# Substitutions in a minibinder against a DUF2922 protein

The target is a DUF2922 domain-containing protein from *Loigolactobacillus*.

Target sequence: MVKTLTLRLHSGEQLILEQVHNVQVITDDAVINTTARNFFNIGAAEQYIITSSCGHTKLHRNDIASVVVN

Starting binder sequence: LSDEEYRRLFYSVAKRTADELKKEAEKISDKSIRLNLLQLVNVAAEAESPNDEDYVFMWNGFSSEQKQAARAIALKVAAQ

A model of the two together, with the target as the first chain:
């Protein structure tokens, strides 16, 4: 099943990322591979690298206001 | 066992008893391996089949070291 992430940033920007199969969660001492459904629930995250149909999208945790997974 | 057979074993153990896999994963001292295995258990337990797209992608992205750790806890829990 194809996963679509809709991210709203604190800047007001909205990102729609399609066919998300992997999210790397970057913490200060580990990189954790997870899914579109689970990534935002991981504590201590500093950054994410989201792999989607448009390639790799790198985001700081603190830039993201909300996440919707479809 | 082949890599695919270990992936299917891990899935079957996760569907049967994810909590026991998590208990074994929590014993792993390497934080990166521990946290990644805990996520693999969650993804496997949520998967609809051992061929679930998210689960297969995650498994195939694991390093040799991560796969060895996943195999070890799956075999241990399966034997219980």
């Amino acid at each position: 099943m194809v996963k679509t992430l809709t991210l709203r940033l604190h800047s007001g920007e909205q990102l729609i990322l399609e066919q998300v199969h992997n999210v790397q969660v970057i913490t200060d001492d580990a990189v954790i591979n997870t899914t579109a459904r689970n990534f935002f629930n991981i504590g201590a995250a500093e950054q994410y690298i989201i792999t989607s149909s448009c390639g790799h999208t790198k985001l700081h945790r603190n830039d993201i206001a909300s996440v919707v997974v479809n | 066992l082949s890599d695919e057979e270990y992936r299917r074993l891990f899935y079957s153990v996760a569907k049967r008893t994810a909590d026991e896999l998590k208990k074994e994963a929590e014993k792993i001292s390497d934080k990166s391996i521990r946290l990644n295995l805990l996520q693999l258990v969650n993804v496997a337990a949520e998967a609809e089949s051992p061929n679930d797209e998210d689960y297969v992608f995650m498994w195939n992205g694991f390093s040799s070291e991560q796969k060895q750790a996943a195999r070890a806890i799956a075999l241990k829990v399966a034997a219980q």

Each effect comes from comparing predicted interfaces, so structures and outcomes alike are computed rather than measured.

## Round 1: Q39→W and F57→E

The binder substitutions Q39→W, in helix 3, and F57→E, in helix 4, are together predicted to be strongly deleterious. Originally, Q39 hydrogen-bonds to target T34 and lies against I32, T34 and I42, while F57 covers target H21 and N22. The variant cannot be placed reliably, perhaps because of added bulk at 39, a charge replacing the ring at 57, or both.

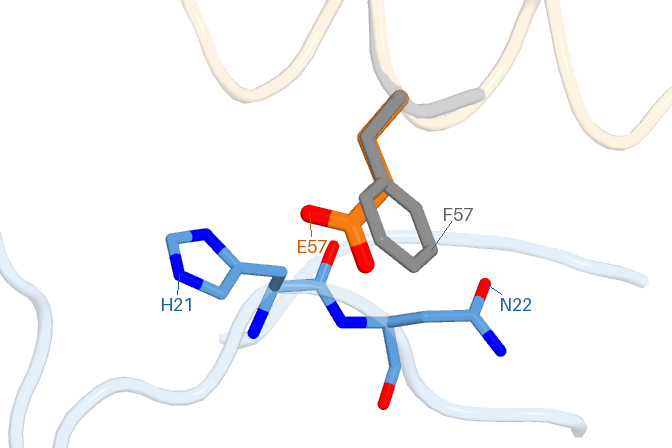
F57→E overlaid on the earlier pose, with the old side chain gray, the new one orange and target H21 and N22 blue. Throughout, dashed lines are the polar contacts of just the one model drawn; a bond that most other predictions lack is treated as absent in the text.

## Round 2: Q39→Y and F57→S

With Q39→Y and F57→S, the design is far less likely to bind, by the model. Again no dependable pose emerges. Tyrosine may fit poorly where glutamine meets target T34, and serine offers little of phenylalanine's surface, but their effects cannot be separated.

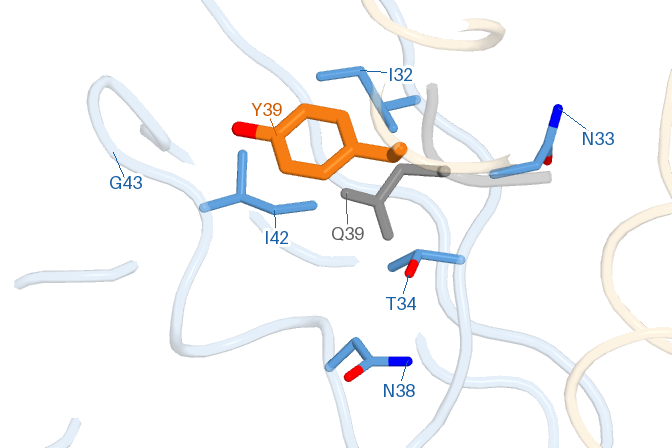
Q39→Y near target I32, T34, N38 and I42.

## Round 3: N36→R

N36→R, in helix 3, is predicted to be highly deleterious. The asparagine rests on target I32 and hydrogen-bonds to the strand backbone at V31 and N33. Arginine yields no convincing complex, which suggests that a short amide suits this backbone far better than a long, charged side chain.

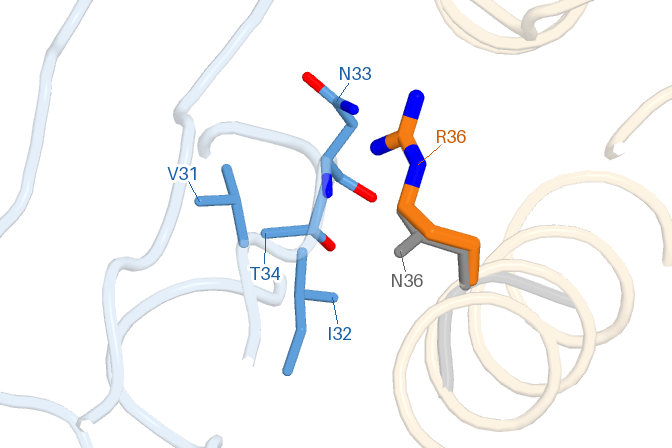
N36→R overlaid on the earlier pose, beside target V31 to T34.

## Round 4: M58→L

The prediction for M58→L, in helix 4, is strongly beneficial, and this variant becomes the baseline. Methionine only grazes target N33 and T34, whereas leucine sits against both. Its branched, less flexible side chain may seat the helix better, since binder F57 also gains contact with target A36, and binder E53 forms a salt bridge with target R37.

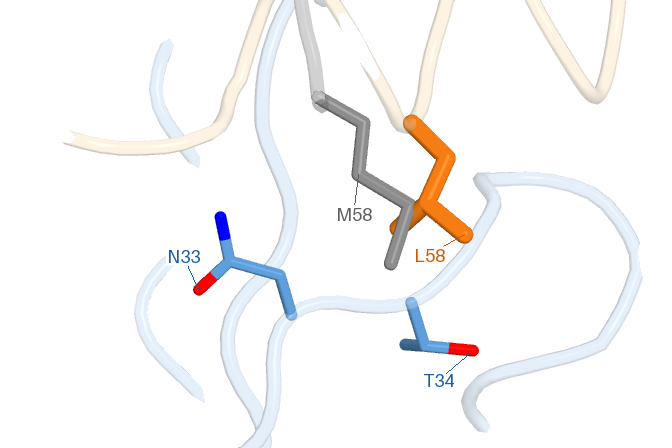
M58→L beside target N33 and T34.

## Round 5: D54→T and L58→N

Combining D54→T and L58→N makes binding much less likely in the model. In the baseline, D54 of helix 4 touches target T35 and pairs with R37, while L58 meets target N33 and T34. The variant has no reliable pose, plausibly through loss of the charge, the nonpolar packing, or both.

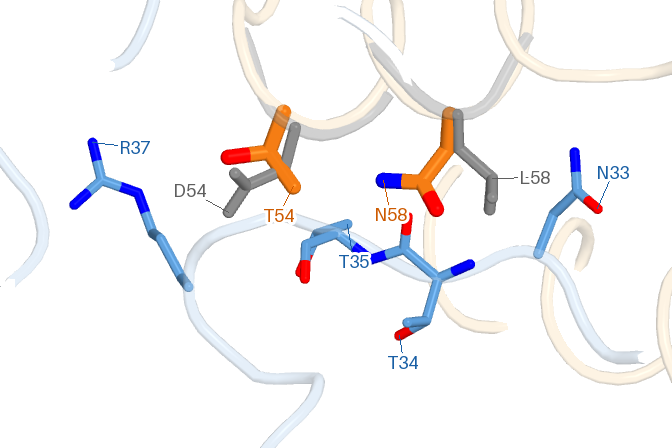
L58→N and D54→T overlaid on the earlier pose, with target N33, T34, T35 and R37.

## Round 6: L58→K and F62→M

L58→K with F62→M is predicted to be severely deleterious. Both L58 and the loop residue F62 normally lean on target N33, and without them the binder's placement is uncertain. Burying a lysine could be costly, as could removing the aromatic ring.

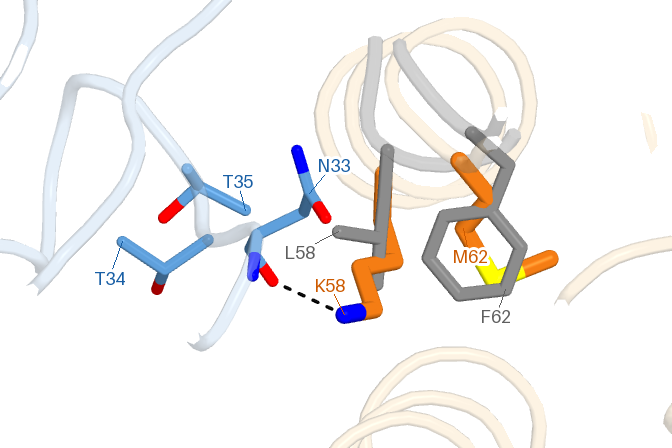
L58→K and F62→M near target N33, T34 and T35.

## Round 7: E46→Q

E46→Q, in helix 3, is predicted to be neutral and is not retained. Although E46 hydrogen-bonds to target N38 in the starting design, it has no stable partner in the baseline. Glutamine finds none either, so the charge appears dispensable.

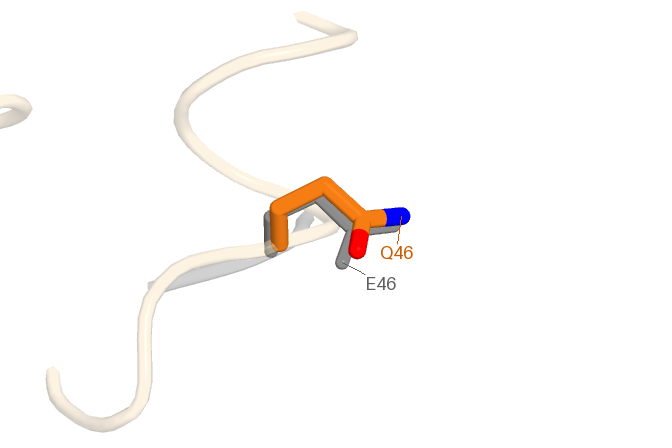
E46→Q, with no target residue near enough to draw.

## Round 8: E46→Q and F57→L

Pairing E46→Q with F57→L leaves the design far less likely to bind, by the model. In the baseline, F57 spans target V20 to V23, T35 and A36, but leucine reaches only H21. Q46 gains a hydrogen bond to target N38, while binder S32, E53 and G61 lose polar links to target V31, R37 and N33, respectively. Since E46→Q alone is neutral, the missing ring is the probable cause.

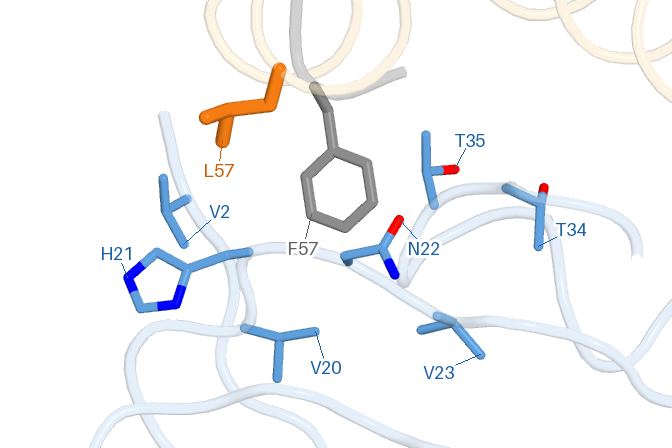
F57→L among target V20 to V23, T34 and T35.

## Round 9: D54→Q and F57→M

For D54→Q with F57→M, the model predicts a large deleterious effect. Glutamine keeps contact with target T35 but lacks the charge for a salt bridge with R37. Methionine touches only target V2 and H21, leaving most of the ring's patch uncovered. Either loss could be responsible.

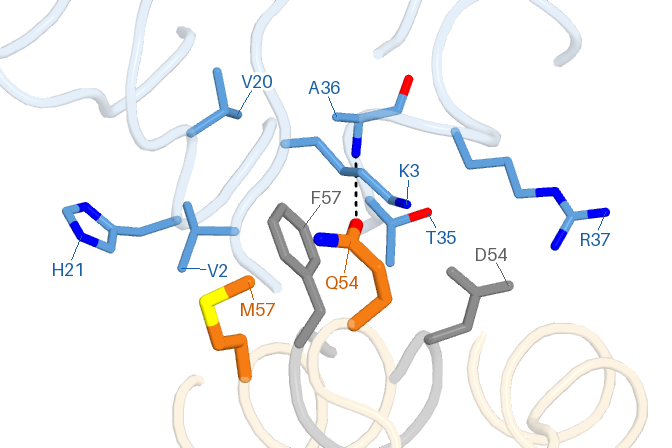
F57→M and D54→Q near target V2, H21, T35 and R37.

## Round 10: L37→A and N51→D

L37→A, in helix 3, and N51→D, in a loop, are jointly predicted to be beneficial, and both join L58 in the baseline. Neither position contacts the target steadily before or after, and binder E53 loses its salt bridge with target R37. The contacts do not explain the gain, and neither substitution can be credited alone.

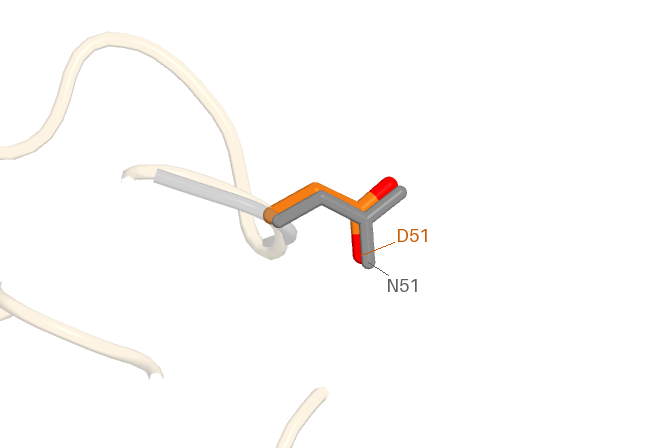
N51→D, with no target residue within drawing range.

## Round 11: S32→T and F62→N

A design carrying S32→T and F62→N is much less likely to bind, according to the model. S32, in helix 3, hydrogen-bonds to the backbone of target V31, whereas threonine merely brushes D29 to V31. N62 likewise retains little of the ring's contact with target N33. Threonine's methyl group may misalign its hydroxyl, or asparagine may be too small.

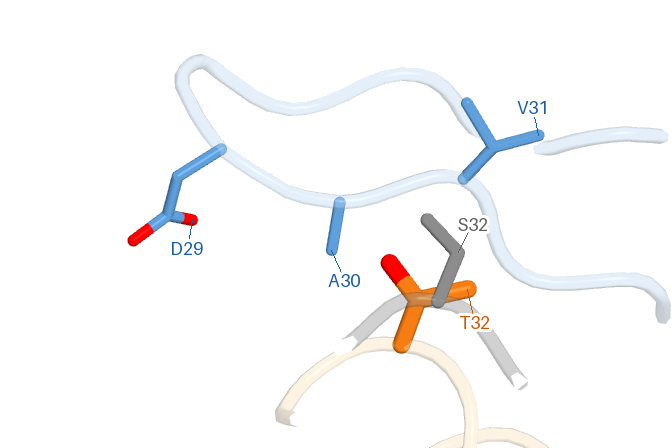
S32→T beside target D29, A30 and V31.

## Round 12: E46→Q and G61→N

E46→Q together with G61→N is predicted to be deleterious. G61, in helix 4, hydrogen-bonds through its backbone to target N33. Asparagine instead bonds to target N22 and the H21 backbone, while Q46 reaches target N38. These gains apparently fail to offset losses that include the salt bridges from binder E53 and D54 to target K3 and R37.

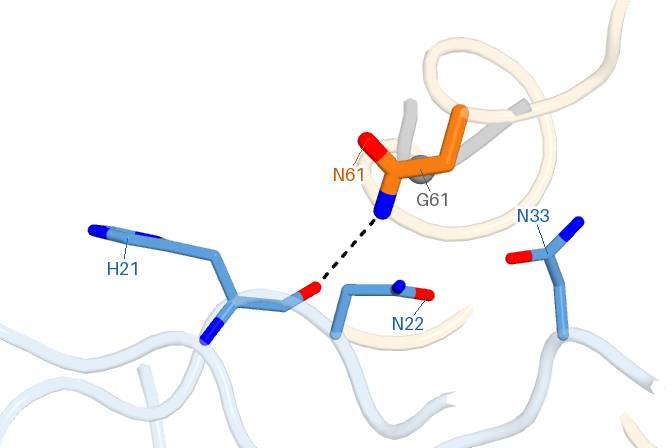
G61→N with target H21, N22 and N33.

## Round 13: G61→N

On its own, G61→N also makes binding less likely in the model. Asparagine again trades target N33 for N22, while binder F57 loses target V20 and N22, and binder E53 loses target K3. The added side chain may compete with F57 for space, and it could account for the previous result.

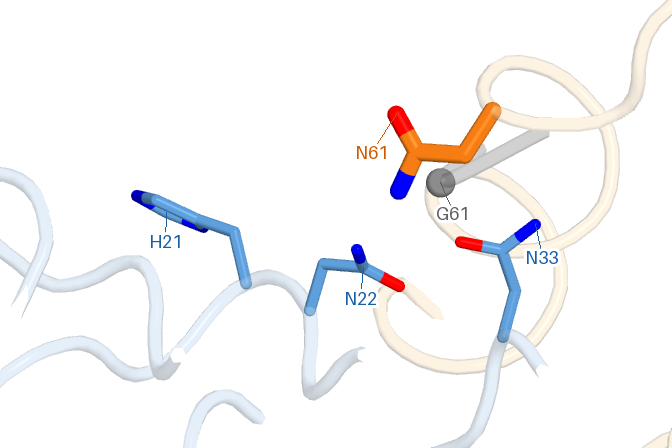
G61→N as a single substitution, near target H21, N22 and N33.

## Round 14: L58→V

L58→V is predicted to be strongly deleterious. Valine still contacts target N33 and T34, but the binder shifts, separating its S32, D54 and F57 from target V31, R37 and V20, respectively. Given methionine's poorer result too, this site seems to need leucine's particular reach and shape as well as a nonpolar surface.

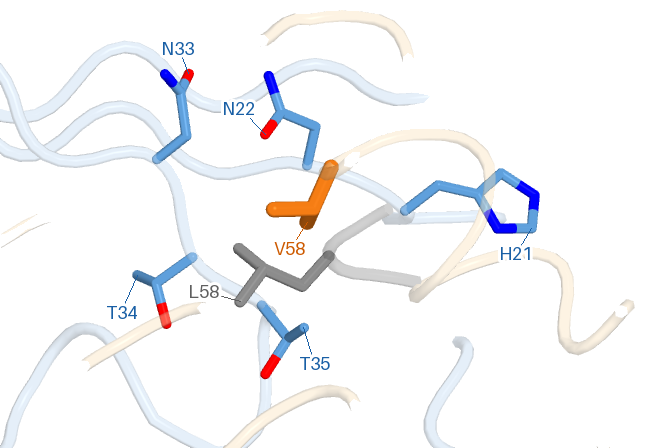
L58→V near target H21, N22 and N33 to T35.

## Round 15: E46→Q

Repeated on the current baseline, E46→Q leaves the predicted likelihood of binding essentially unchanged and is not carried forward. Neither side chain holds a steady contact with the target.

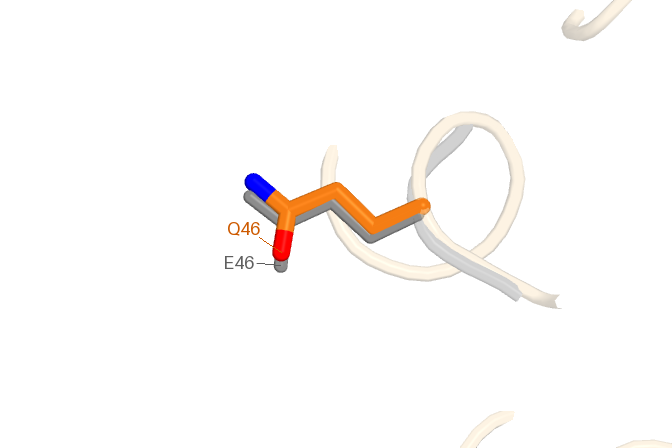
E46→Q, with no target residue close enough to show.

## Round 16: E53→V and D54→E

The helix 4 pair E53→V and D54→E is predicted to be deleterious. Valine touches target V2, giving up contact with M1 and the salt bridge with K3. E54 keeps target T35, touches K3 and hydrogen-bonds to the A36 backbone, but no longer pairs with R37. The binder moves, perhaps because one acid is missing or because the other is longer.

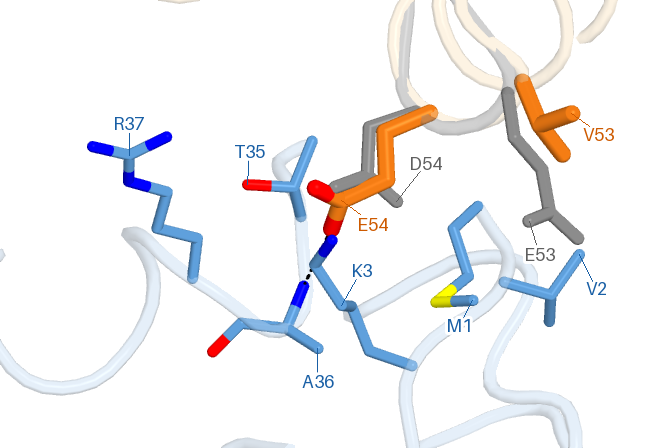
D54→E and E53→V near target M1 to K3 and T35 to R37, with the old binder overlaid on the new pose.

## The design with L37→A, N51→D and M58→L

The best design is the baseline from round 10. It has a confidently predicted interface and, by the model, is far more likely to bind than the starting design.

Final binder sequence: LSDEEYRRLFYSVAKRTADELKKEAEKISDKSIRLNALQLVNVAAEAESPDDEDYVFLWNGFSSEQKQAARAIALKVAAQ

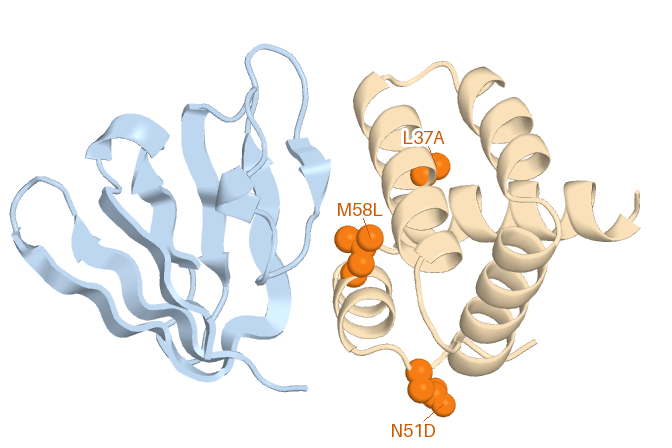
The final complex, with the target pale blue, the binder pale orange and side chains that differ from the start as orange spheres.

## What the predictions favor

Along helix 3, the predictions favor small polar side chains facing the target backbone: N36 at target V31 and N33, and probably S32 at V31. Around them, binder K31 pairs with target D29, L35 rests on target I32, and Q39 hydrogen-bonds to target T34, although none of these three is tested alone. Extra packing by Q39 recurs in poorer variants, so it is no sign of improvement by itself.

On helix 4, the favored arrangement is leucine at 58 against target N33 and T34, phenylalanine at 57 across target V20 to V23, T35 and A36, and glycine at 61. Paired substitutions give more tentative support to the acids E53 and D54, opposite target K3 and R37, and to the loop's F62 on target N33. Away from the interface, binder A37 and D51 are favored as a pair, and position 46 accepts glutamate or glutamine.

The predictions argue against arginine at binder position 36, losing the ring at 57, a shorter or polar residue at 58, and asparagine at 61, even when the substitution brings new contacts of its own.